The target was the DNA mimic protein DMP19 C-terminal domain-containing protein from Pigmentiphaga litoralis, and the sequence used may represent a single domain of it.

Target sequence: MTPESLVHTTDLLAQLNRVIQETLQHADNSQRPPPRVFMVYLASFFQYNVDQGGFAQLFYNARGENLAEIDDMLQEAKATTAQQSYHQAVELCLNAQPAYQEFLASDFVSASDLKNALHGVSIEYFRQGSSFLAEAADFIEASREPVDAWVRSQAPV

The starting design was a minibinder of 87 residues: SRKELLESIIKLQVELFKQMIKEADDDQLEELAKAWFDFNGKQLKKNNLDDLTDEELDEIIKAHKEFLKELIKLRKKFKKEKKEKKK

Predicted complex (target, then binder):
């Protein structure tokens, strides 16, 4: 992936997510977006959290929700390397349920064996040169039309 | 804008971090990971960015600029350590 393509994909994902959030905020309903549009939100959520604080931040901010939906997004995006690391992190949390609940209840800053293990997954993910944006670039580009169609369907004529 | 400046600094930090991960040996990775995740964990705890005043955003921008300088310093330290590894 060229630097220009990476900048484009980054900006596009942020733009699509912003449009989704603005549309939800101004829509006169509480309905979740269609699954394909919701995947774009999840892609933005995944990218932001993993880049900022690794899989520990991702799982902390997910609050135990949408774990299967994130996997579905990674599968649809064909983000194979990101998905492999995500699966390792999911297994750490599921194999240590009491520790995971304690981690979610924490202030994130406090040390824990689970957090340290999740940081280990993050280091290996970055060390092997993994990039969700690079893997998901075509999925993100293809997301223009579904998001645009949904936004139009939410606006009165 | 302040948010655009902050986003630009974070992007530089992430790119530098990714380069340092590739360059670091196992001992250096542990030191790098501690610095990175401790800093970002502290930023996560502080505030919701959407609710911040311009002054609060300026303080966050300052912290990120200082951390970028610390990452650059750490990278120089790692390079020096690699030159001295003939023992």
């Amino acid at each position: 992936m060229t630097p220009e393509s990476l900048v484009h994909t980054t900006d596009l994902l942020a733009q699509l997510n912003r449009v989704i959030q603005e549309t939800l905020q101004h829509a006169d309903n509480s309905q979740r977006p269609p699954p394909r549009v919701f995947m774009v939100y999840l892609a933005s959520f995944f990218q932001y959290n993993v880049d900022q604080g690794g899989f520990a931040q991702l799982f902390y901010n997910a609050r135990g929700e949408n774990l299967a939906e994130i996997d579905d997004m990674l599968q649809e995006a064909k983000a194979t390397t990101a998905q492999q690391s995500y699966h390792q992190a999911v297994e750490l949390c599921l194999n240590a349920q009491p520790a995971y609940q304690e981690f979610l209840a924490s202030d994130f800053v406090s040390a824990s064996d689970l957090k340290n293990a999740l940081h280990g997954v993050s280091i290996e993910y970055f060390r092997q040169g993994s990039s969700f944006l690079a893997e998901a670039a075509d999925f993100i580009e293809a997301s223009r039309e579904p998001v645009d169609a949904w936004v139009r369907s939410q606006a009165p004529v | 804008s302040r948010k655009e400046l902050l986003e630009s600094i974070i992007k530089l930090q992430v790119e530098l971090f990714k380069q340092m991960i590739k360059e670091a040996d196992d001992d250096q990775l542990e030191e790098l990971a501690k610095a990175w995740f401790d800093f970002n964990g502290k930023q996560l705890k502080k505030n919701n960015l959407d609710d911040l005043t311009d002054e609060e955003l300026d303080e966050i921008i300052k912290a990120h600029k200082e951390f970028l300088k610390e990452l650059i310093k750490l990278r120089k330290k790692f390079k020096k350590e690699k030159k001295e590894k003939k023992k």

The site was mostly helical. On the target it included Asp11, a stretch from Tyr48 to Asn61, a loop carrying Asp107, Phe108 and Val109, and a helical face running from His119 to Arg127. The starting binder met it with its first two helices. All structures and binding outcomes described here came from computation, and none was measured in an experiment. Each mutant was made from, and compared with, the best design up to that point, called the working design.

Phenylalanine in place of the binder's Leu44 gave a predicted loss of affinity. The leucine, on the second helix, had packed against target Phe108, whereas the mutant could not be placed on the target with confidence. A rigid aromatic ring may have fitted this space less well than the smaller aliphatic side chain. Leu44 was retained.

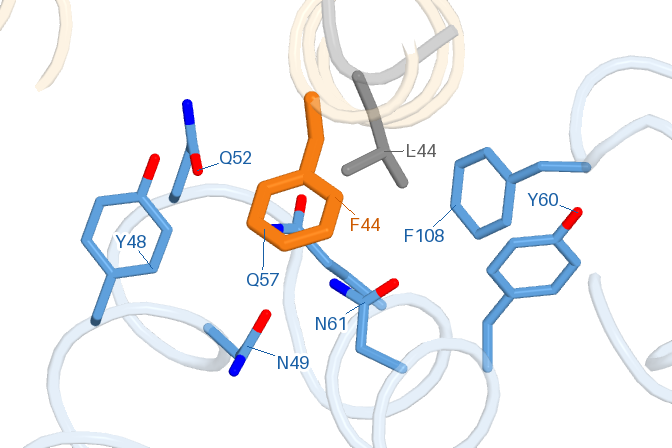
Phenylalanine in place of Leu44 near target Gln57, Tyr60, Asn61 and Phe108, with the old side chain in gray, the new one in orange and target residues in blue. Each close-up shows one of several predicted models, with close polar atoms joined by dashes; a bond that most other predictions lack is treated as absent in the text.

Predicted affinity increased with glutamate in place of Ile10, on the binder's first helix. The isoleucine had only grazed target Gln52. The glutamate lightly touched both Tyr48 and Gln52, and the neighboring binder residue, Lys11, gained a salt bridge with target Asp11. A polar side chain probably suited this edge of the site, although the new salt bridge may also have contributed. This mutant became the working design.

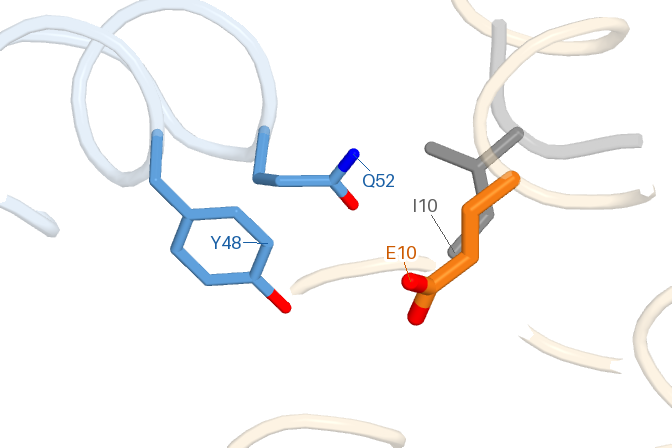
Glutamate in place of Ile10, beside target Tyr48 and Gln52.

Isoleucine in place of both Ala33 and Lys45, on the second helix, led to a large predicted loss. Ala33 had rested against target Ile123, and Lys45 had formed a salt bridge with target Asp107. No reliable binding mode emerged for the mutant. Crowding at position 33 and removal of the charge at position 45 were both plausible causes, and neither replacement was kept.

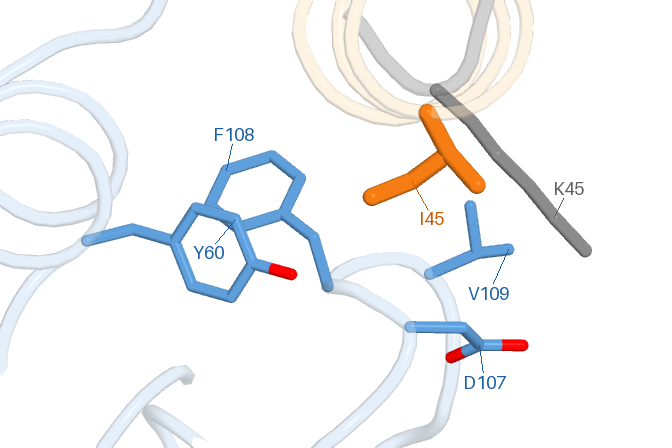
Isoleucine in place of Lys45, with target Tyr60, Asp107, Phe108 and Val109.

With tyrosine in place of both Val14 and Ala33, predicted affinity fell sharply. These small binder residues had lain against target Asp51 and Ile123, respectively, and the mutant's position on the target was uncertain. Bulky rings may have held the helices away from the surface, though the effect could not be assigned to either one. The pair was discarded.

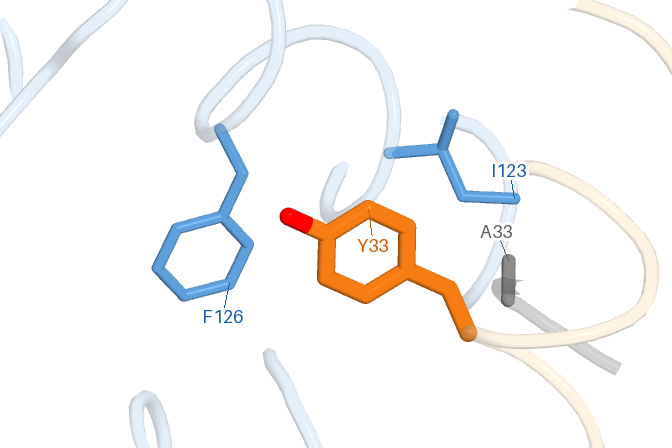
Tyrosine in place of Ala33, near target Ile123 and Phe126.

Alanine in place of Gly41, together with glutamine in place of Asn47, produced a predicted gain. Gly41, in the binder's second helix, had scarcely reached target Phe108 and Val109, whereas the alanine packed against both. In the loop beyond, Asn47 had made no lasting contact, and the glutamine brushed target Tyr48. The added methyl group may have filled a small hydrophobic gap and steadied the helix, but the replacements were not tested separately. Both entered the working design.

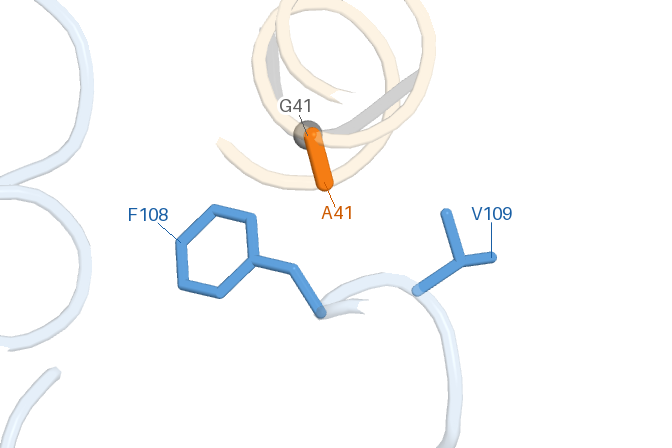
Alanine in place of Gly41, beside target Phe108 and Val109.

Lysine in place of Trp36 caused a steep decrease in predicted affinity. The tryptophan, on the binder's second helix, had hydrogen bonded to the backbone of target Gln52, and the mutant had no dependable modelled complex. Lysine can also donate hydrogen bonds, so the loss may have reflected a need for the ring's bulk or rigidity in this particular design. The working design was unchanged.

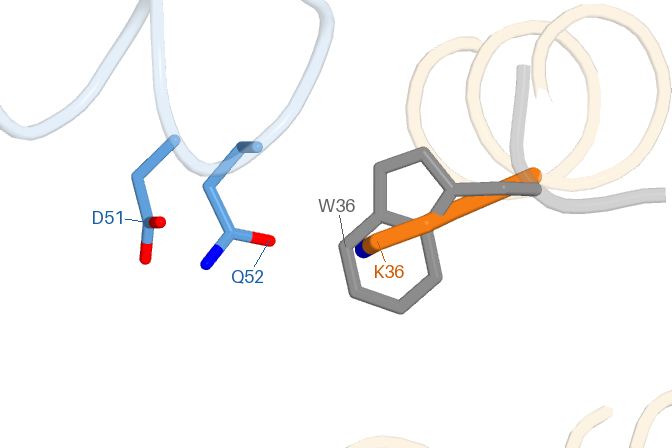
Lysine in place of Trp36, near target Asp51 and Gln52.

A large predicted loss followed from valine in place of Lys22. This residue of the binder's first helix had made no persistent contact with the target, yet the mutant could not be docked with confidence. The contacts did not explain the result, although valine's weak preference for helices could have played a part. Lys22 stayed.

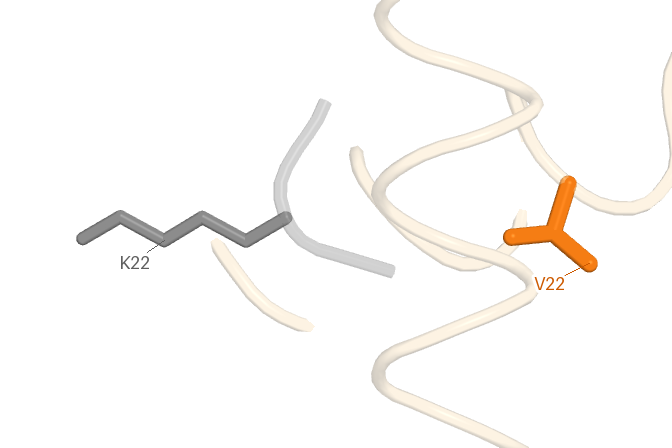
Valine in place of Lys22, with the mutant laid onto the earlier design's pose and no target residue near enough to be drawn.

Isoleucine in place of Phe17, combined with glycine in place of Lys18, greatly decreased predicted affinity. On the binder's first helix, Phe17 had packed against target Phe126 and Lys18 had formed a salt bridge with target Asp51. The mutant lacked a well-defined placement. It had given up an aromatic ring and a complementary charge while adding a flexible residue to a helix, and any of these could have mattered. It was set aside.

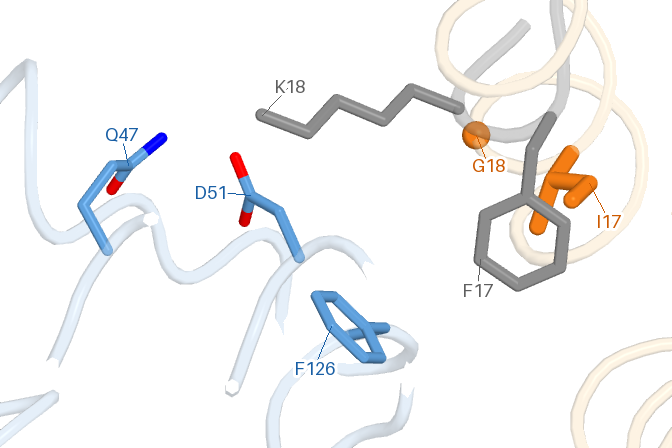
Isoleucine in place of Phe17 and glycine in place of Lys18, with target Gln47, Asp51 and Phe126.

Lysine in place of Glu7, early in the first helix, also brought a large predicted loss. Neither side chain held a steady contact with the target, but the backbone hydrogen bonds from binder Ile21 and Ala24 to target Arg127 disappeared. The charge reversal may have acted indirectly, since the local contacts did not account for so distant an effect. Glu7 was retained.

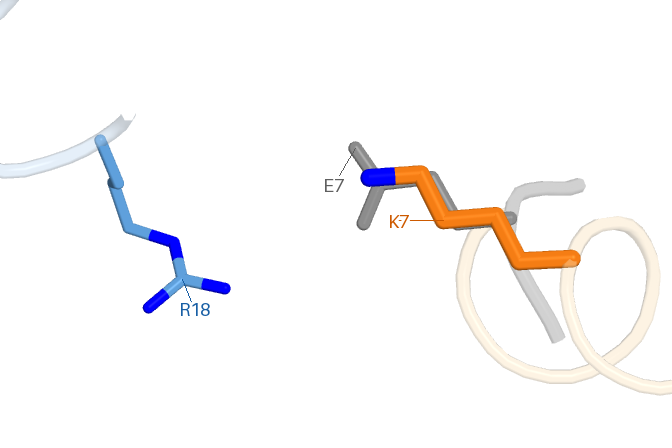
Lysine in place of Glu7, shown with target Arg18.

Predicted affinity dropped markedly with isoleucine in place of Phe17 and valine in place of Ala33. The isoleucine no longer reached target Phe126, while the valine still packed against target Ile123. Binder Trp36 picked up contact with Phe126 and Lys45 with target Asp107, but the backbone bonds from Ile21 and Ala24 to target Arg127 were lost. The missing ring was a likely contributor, though a poorer fit of valine could not be excluded. Neither replacement was carried forward.

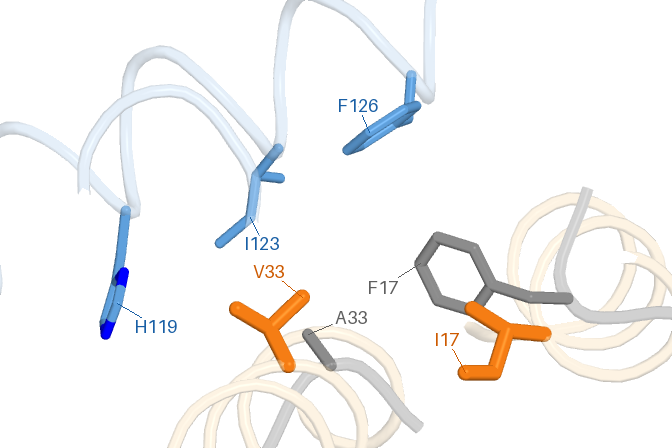
Isoleucine in place of Phe17 and valine in place of Ala33, with target His119, Ile123 and Phe126.

Serine in place of Ala24, in the loop between the binder's first two helices, resulted in a large predicted loss. The alanine's backbone had hydrogen bonded to target Arg127, whereas the serine made no stable contact. Binder Ile21 also lost its backbone bond to Arg127, and Ala41 lost contact with target Val109. Because serine has the same backbone groups, the change probably altered the loop's shape or position. Ala24 was kept.

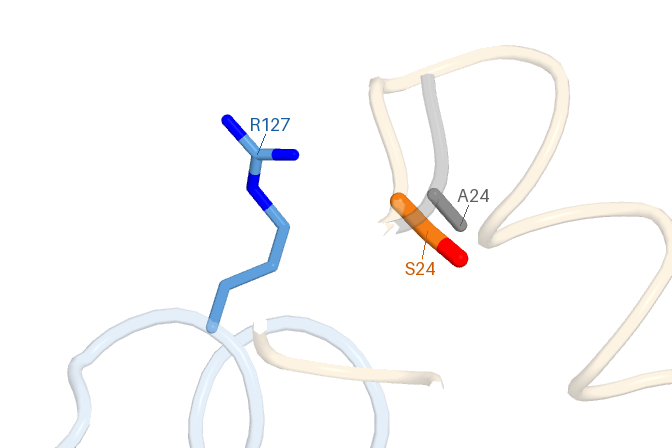
Serine in place of Ala24, beside target Arg127.

Tyrosine in place of Phe17 and isoleucine in place of Leu29 together lowered predicted affinity substantially. Phe17 had contacted target Phe126, and Leu29, on the second helix, had packed against target Ile123 and Arg127. The mutant's binding mode was unresolved. Either a hydroxyl group in a hydrophobic contact or branching close to the helix backbone could have been unfavorable. The working design stood.

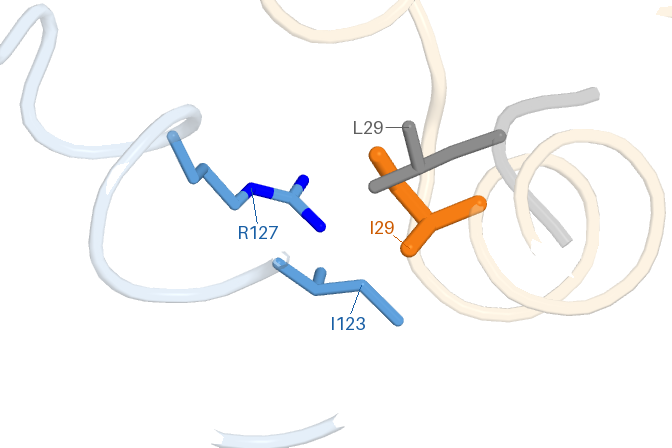
Isoleucine in place of Leu29, near target Ile123 and Arg127.

Threonine in place of Glu10 decreased predicted affinity. The glutamate had lightly touched target Tyr48 and Gln52, while the threonine touched only Gln52, as the original isoleucine had. Polarity alone therefore seemed insufficient, and glutamate's reach, charge or greater helix preference may have been what counted. Glu10 remained.

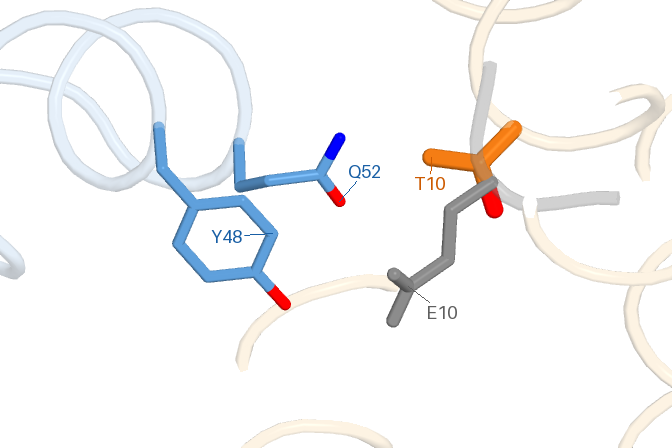
Threonine in place of Glu10, beside target Tyr48 and Gln52.

Alanine in place of both Gln13 and Leu29 yielded a predicted gain. Binder position 13 had no steady target contact before or after. At position 29, the alanine kept the leucine's contact with target Arg127 but not that with Ile123. Binder Lys22 came to rest against target Gly129, while Ile21 lost its backbone bond to Arg127, Phe37 its contact with Ile123, and Ala41 its contact with Val109. These changes did not readily explain the gain, though smaller, helix-favoring residues may have let the binder settle differently. Both alanines joined the working design.

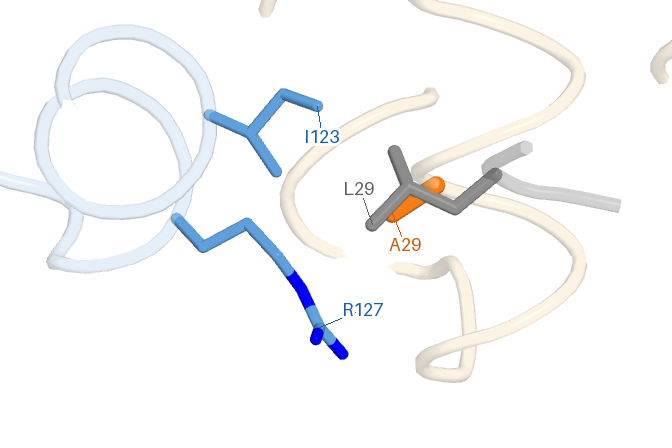
Alanine in place of Leu29, near target Ile123 and Arg127.

Alanine in place of Asp26 left predicted affinity essentially unchanged. The aspartate, at the start of the binder's second helix, had formed a salt bridge with target Arg127, which the alanine only skimmed. That salt bridge apparently added little, as is common for charge pairs exposed to water. The replacement was not adopted.

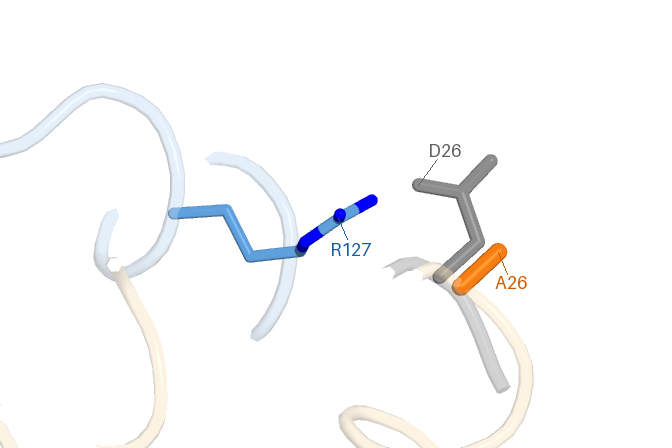
Alanine in place of Asp26, beside target Arg127.

Tyrosine in place of Phe37, with aspartate in place of Asn40, gave a large predicted loss. Phe37 had packed against target Gly53, His119 and Phe126, and the tyrosine kept only His119. Asn40 had packed against target Gln52 and hydrogen bonded to its backbone. The aspartate instead contacted Phe108, hydrogen bonded to His119 and formed a salt bridge with target Lys115.

The binder as a whole had shifted. Its Phe17 moved from target Phe126 to Ile123, Lys18 met Phe126, and Trp36 met Gly53 while losing its bond to the backbone of Asp51. The salt bridge from Lys11 to target Asp11 was also lost. The new contacts evidently did not compensate for the displacement, and both replacements were dropped.

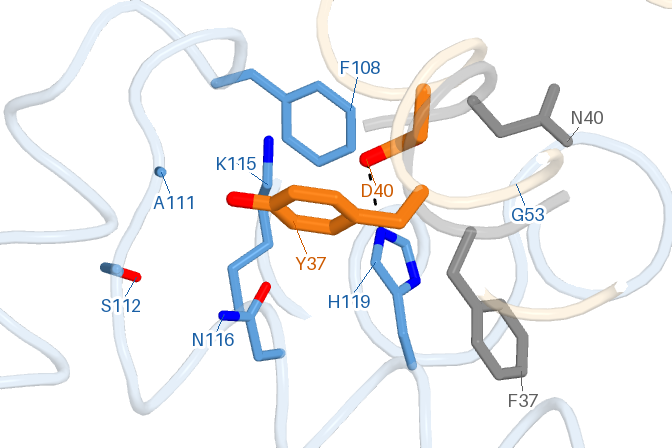
Tyrosine in place of Phe37 and aspartate in place of Asn40, with the old binder laid onto the new pose, near target Gly53, Phe108, Lys115 and His119.

Lysine in place of Trp36, now made in the design carrying Ala13 and Ala29, increased predicted affinity. The tryptophan had hydrogen bonded to the backbones of target Asp51 and Gln52. The lysine kept the bond to Gln52 and packed against that residue, while binder Asn40 lost its own bond there. Binder Phe37 exchanged target Phe126 for Gly54 and Ser122, and Lys18 gained contact with Phe126.

The same replacement had earlier caused a large predicted loss, and only the two alanines distinguished the backgrounds. They may have changed the packing enough for a slender side chain to be preferred to the ring. Lys36 was incorporated into the working design.

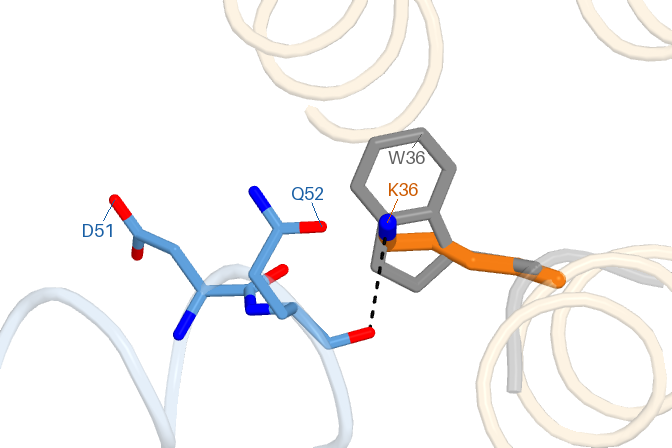
Lysine in place of Trp36 in the design carrying Ala13 and Ala29, near target Asp51 and Gln52.

Histidine in place of Lys18 led to a predicted loss. Both side chains packed against target Phe126, but the salt bridge with target Asp51 gave way to a hydrogen bond. Binder Phe37 also returned to Phe126, leaving Gly54 and Ser122. A shorter, mostly neutral side chain was probably a poorer partner for the aspartate, and Lys18 was retained.

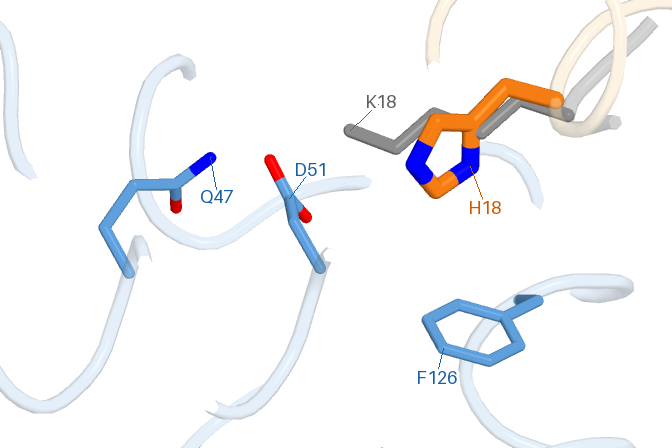
Histidine in place of Lys18, with target Gln47, Asp51 and Phe126.

The best design overall carried Glu10, Ala13, Ala29, Lys36, Ala41 and Gln47. Its predicted affinity was far higher than that of the starting design, and its interface was modelled with confidence.

Final sequence: SRKELLESIEKLAVELFKQMIKEADDDQAEELAKAKFDFNAKQLKKQNLDDLTDEELDEIIKAHKEFLKELIKLRKKFKKEKKEKKK

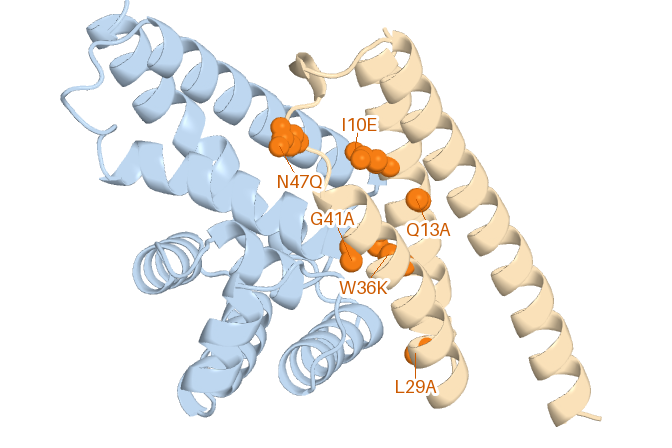
The whole final complex, with the target in pale blue, the binder in pale orange and side chains that differ from the start as orange spheres.

Taken together, the predictions favored a hydrophobic center on the binder, with Phe17 against target Phe126, Ile21 and a small Ala33 against Ile123, and Phe37 between Gly53, Gly54, His119 and Ser122. Every mutant that altered Phe17, Ala33 or Phe37 showed a large predicted loss, although each also carried a second replacement. At target Phe108, the preferred side chains were modest and aliphatic, namely leucine at binder position 44 and alanine at position 41, the latter introduced together with Gln47.

Around this center, the predictions favored lysine at binder position 18 for target Asp51, glutamate at position 10 near Tyr48 and Gln52, and a hydrogen bond donor at position 36 for the Gln52 backbone. Lysine was preferred there only once Ala13 and Ala29 were present. At target Arg127, keeping Ala24 and its backbone bond appeared to matter more than the salt bridge from Asp26. The changes to avoid, on these predictions, were added bulk at tightly packed positions, hydroxyl groups on the central phenylalanines, and lysine at position 7 or valine at position 22, both of which were costly even though the residues they replaced had no steady contact with the target.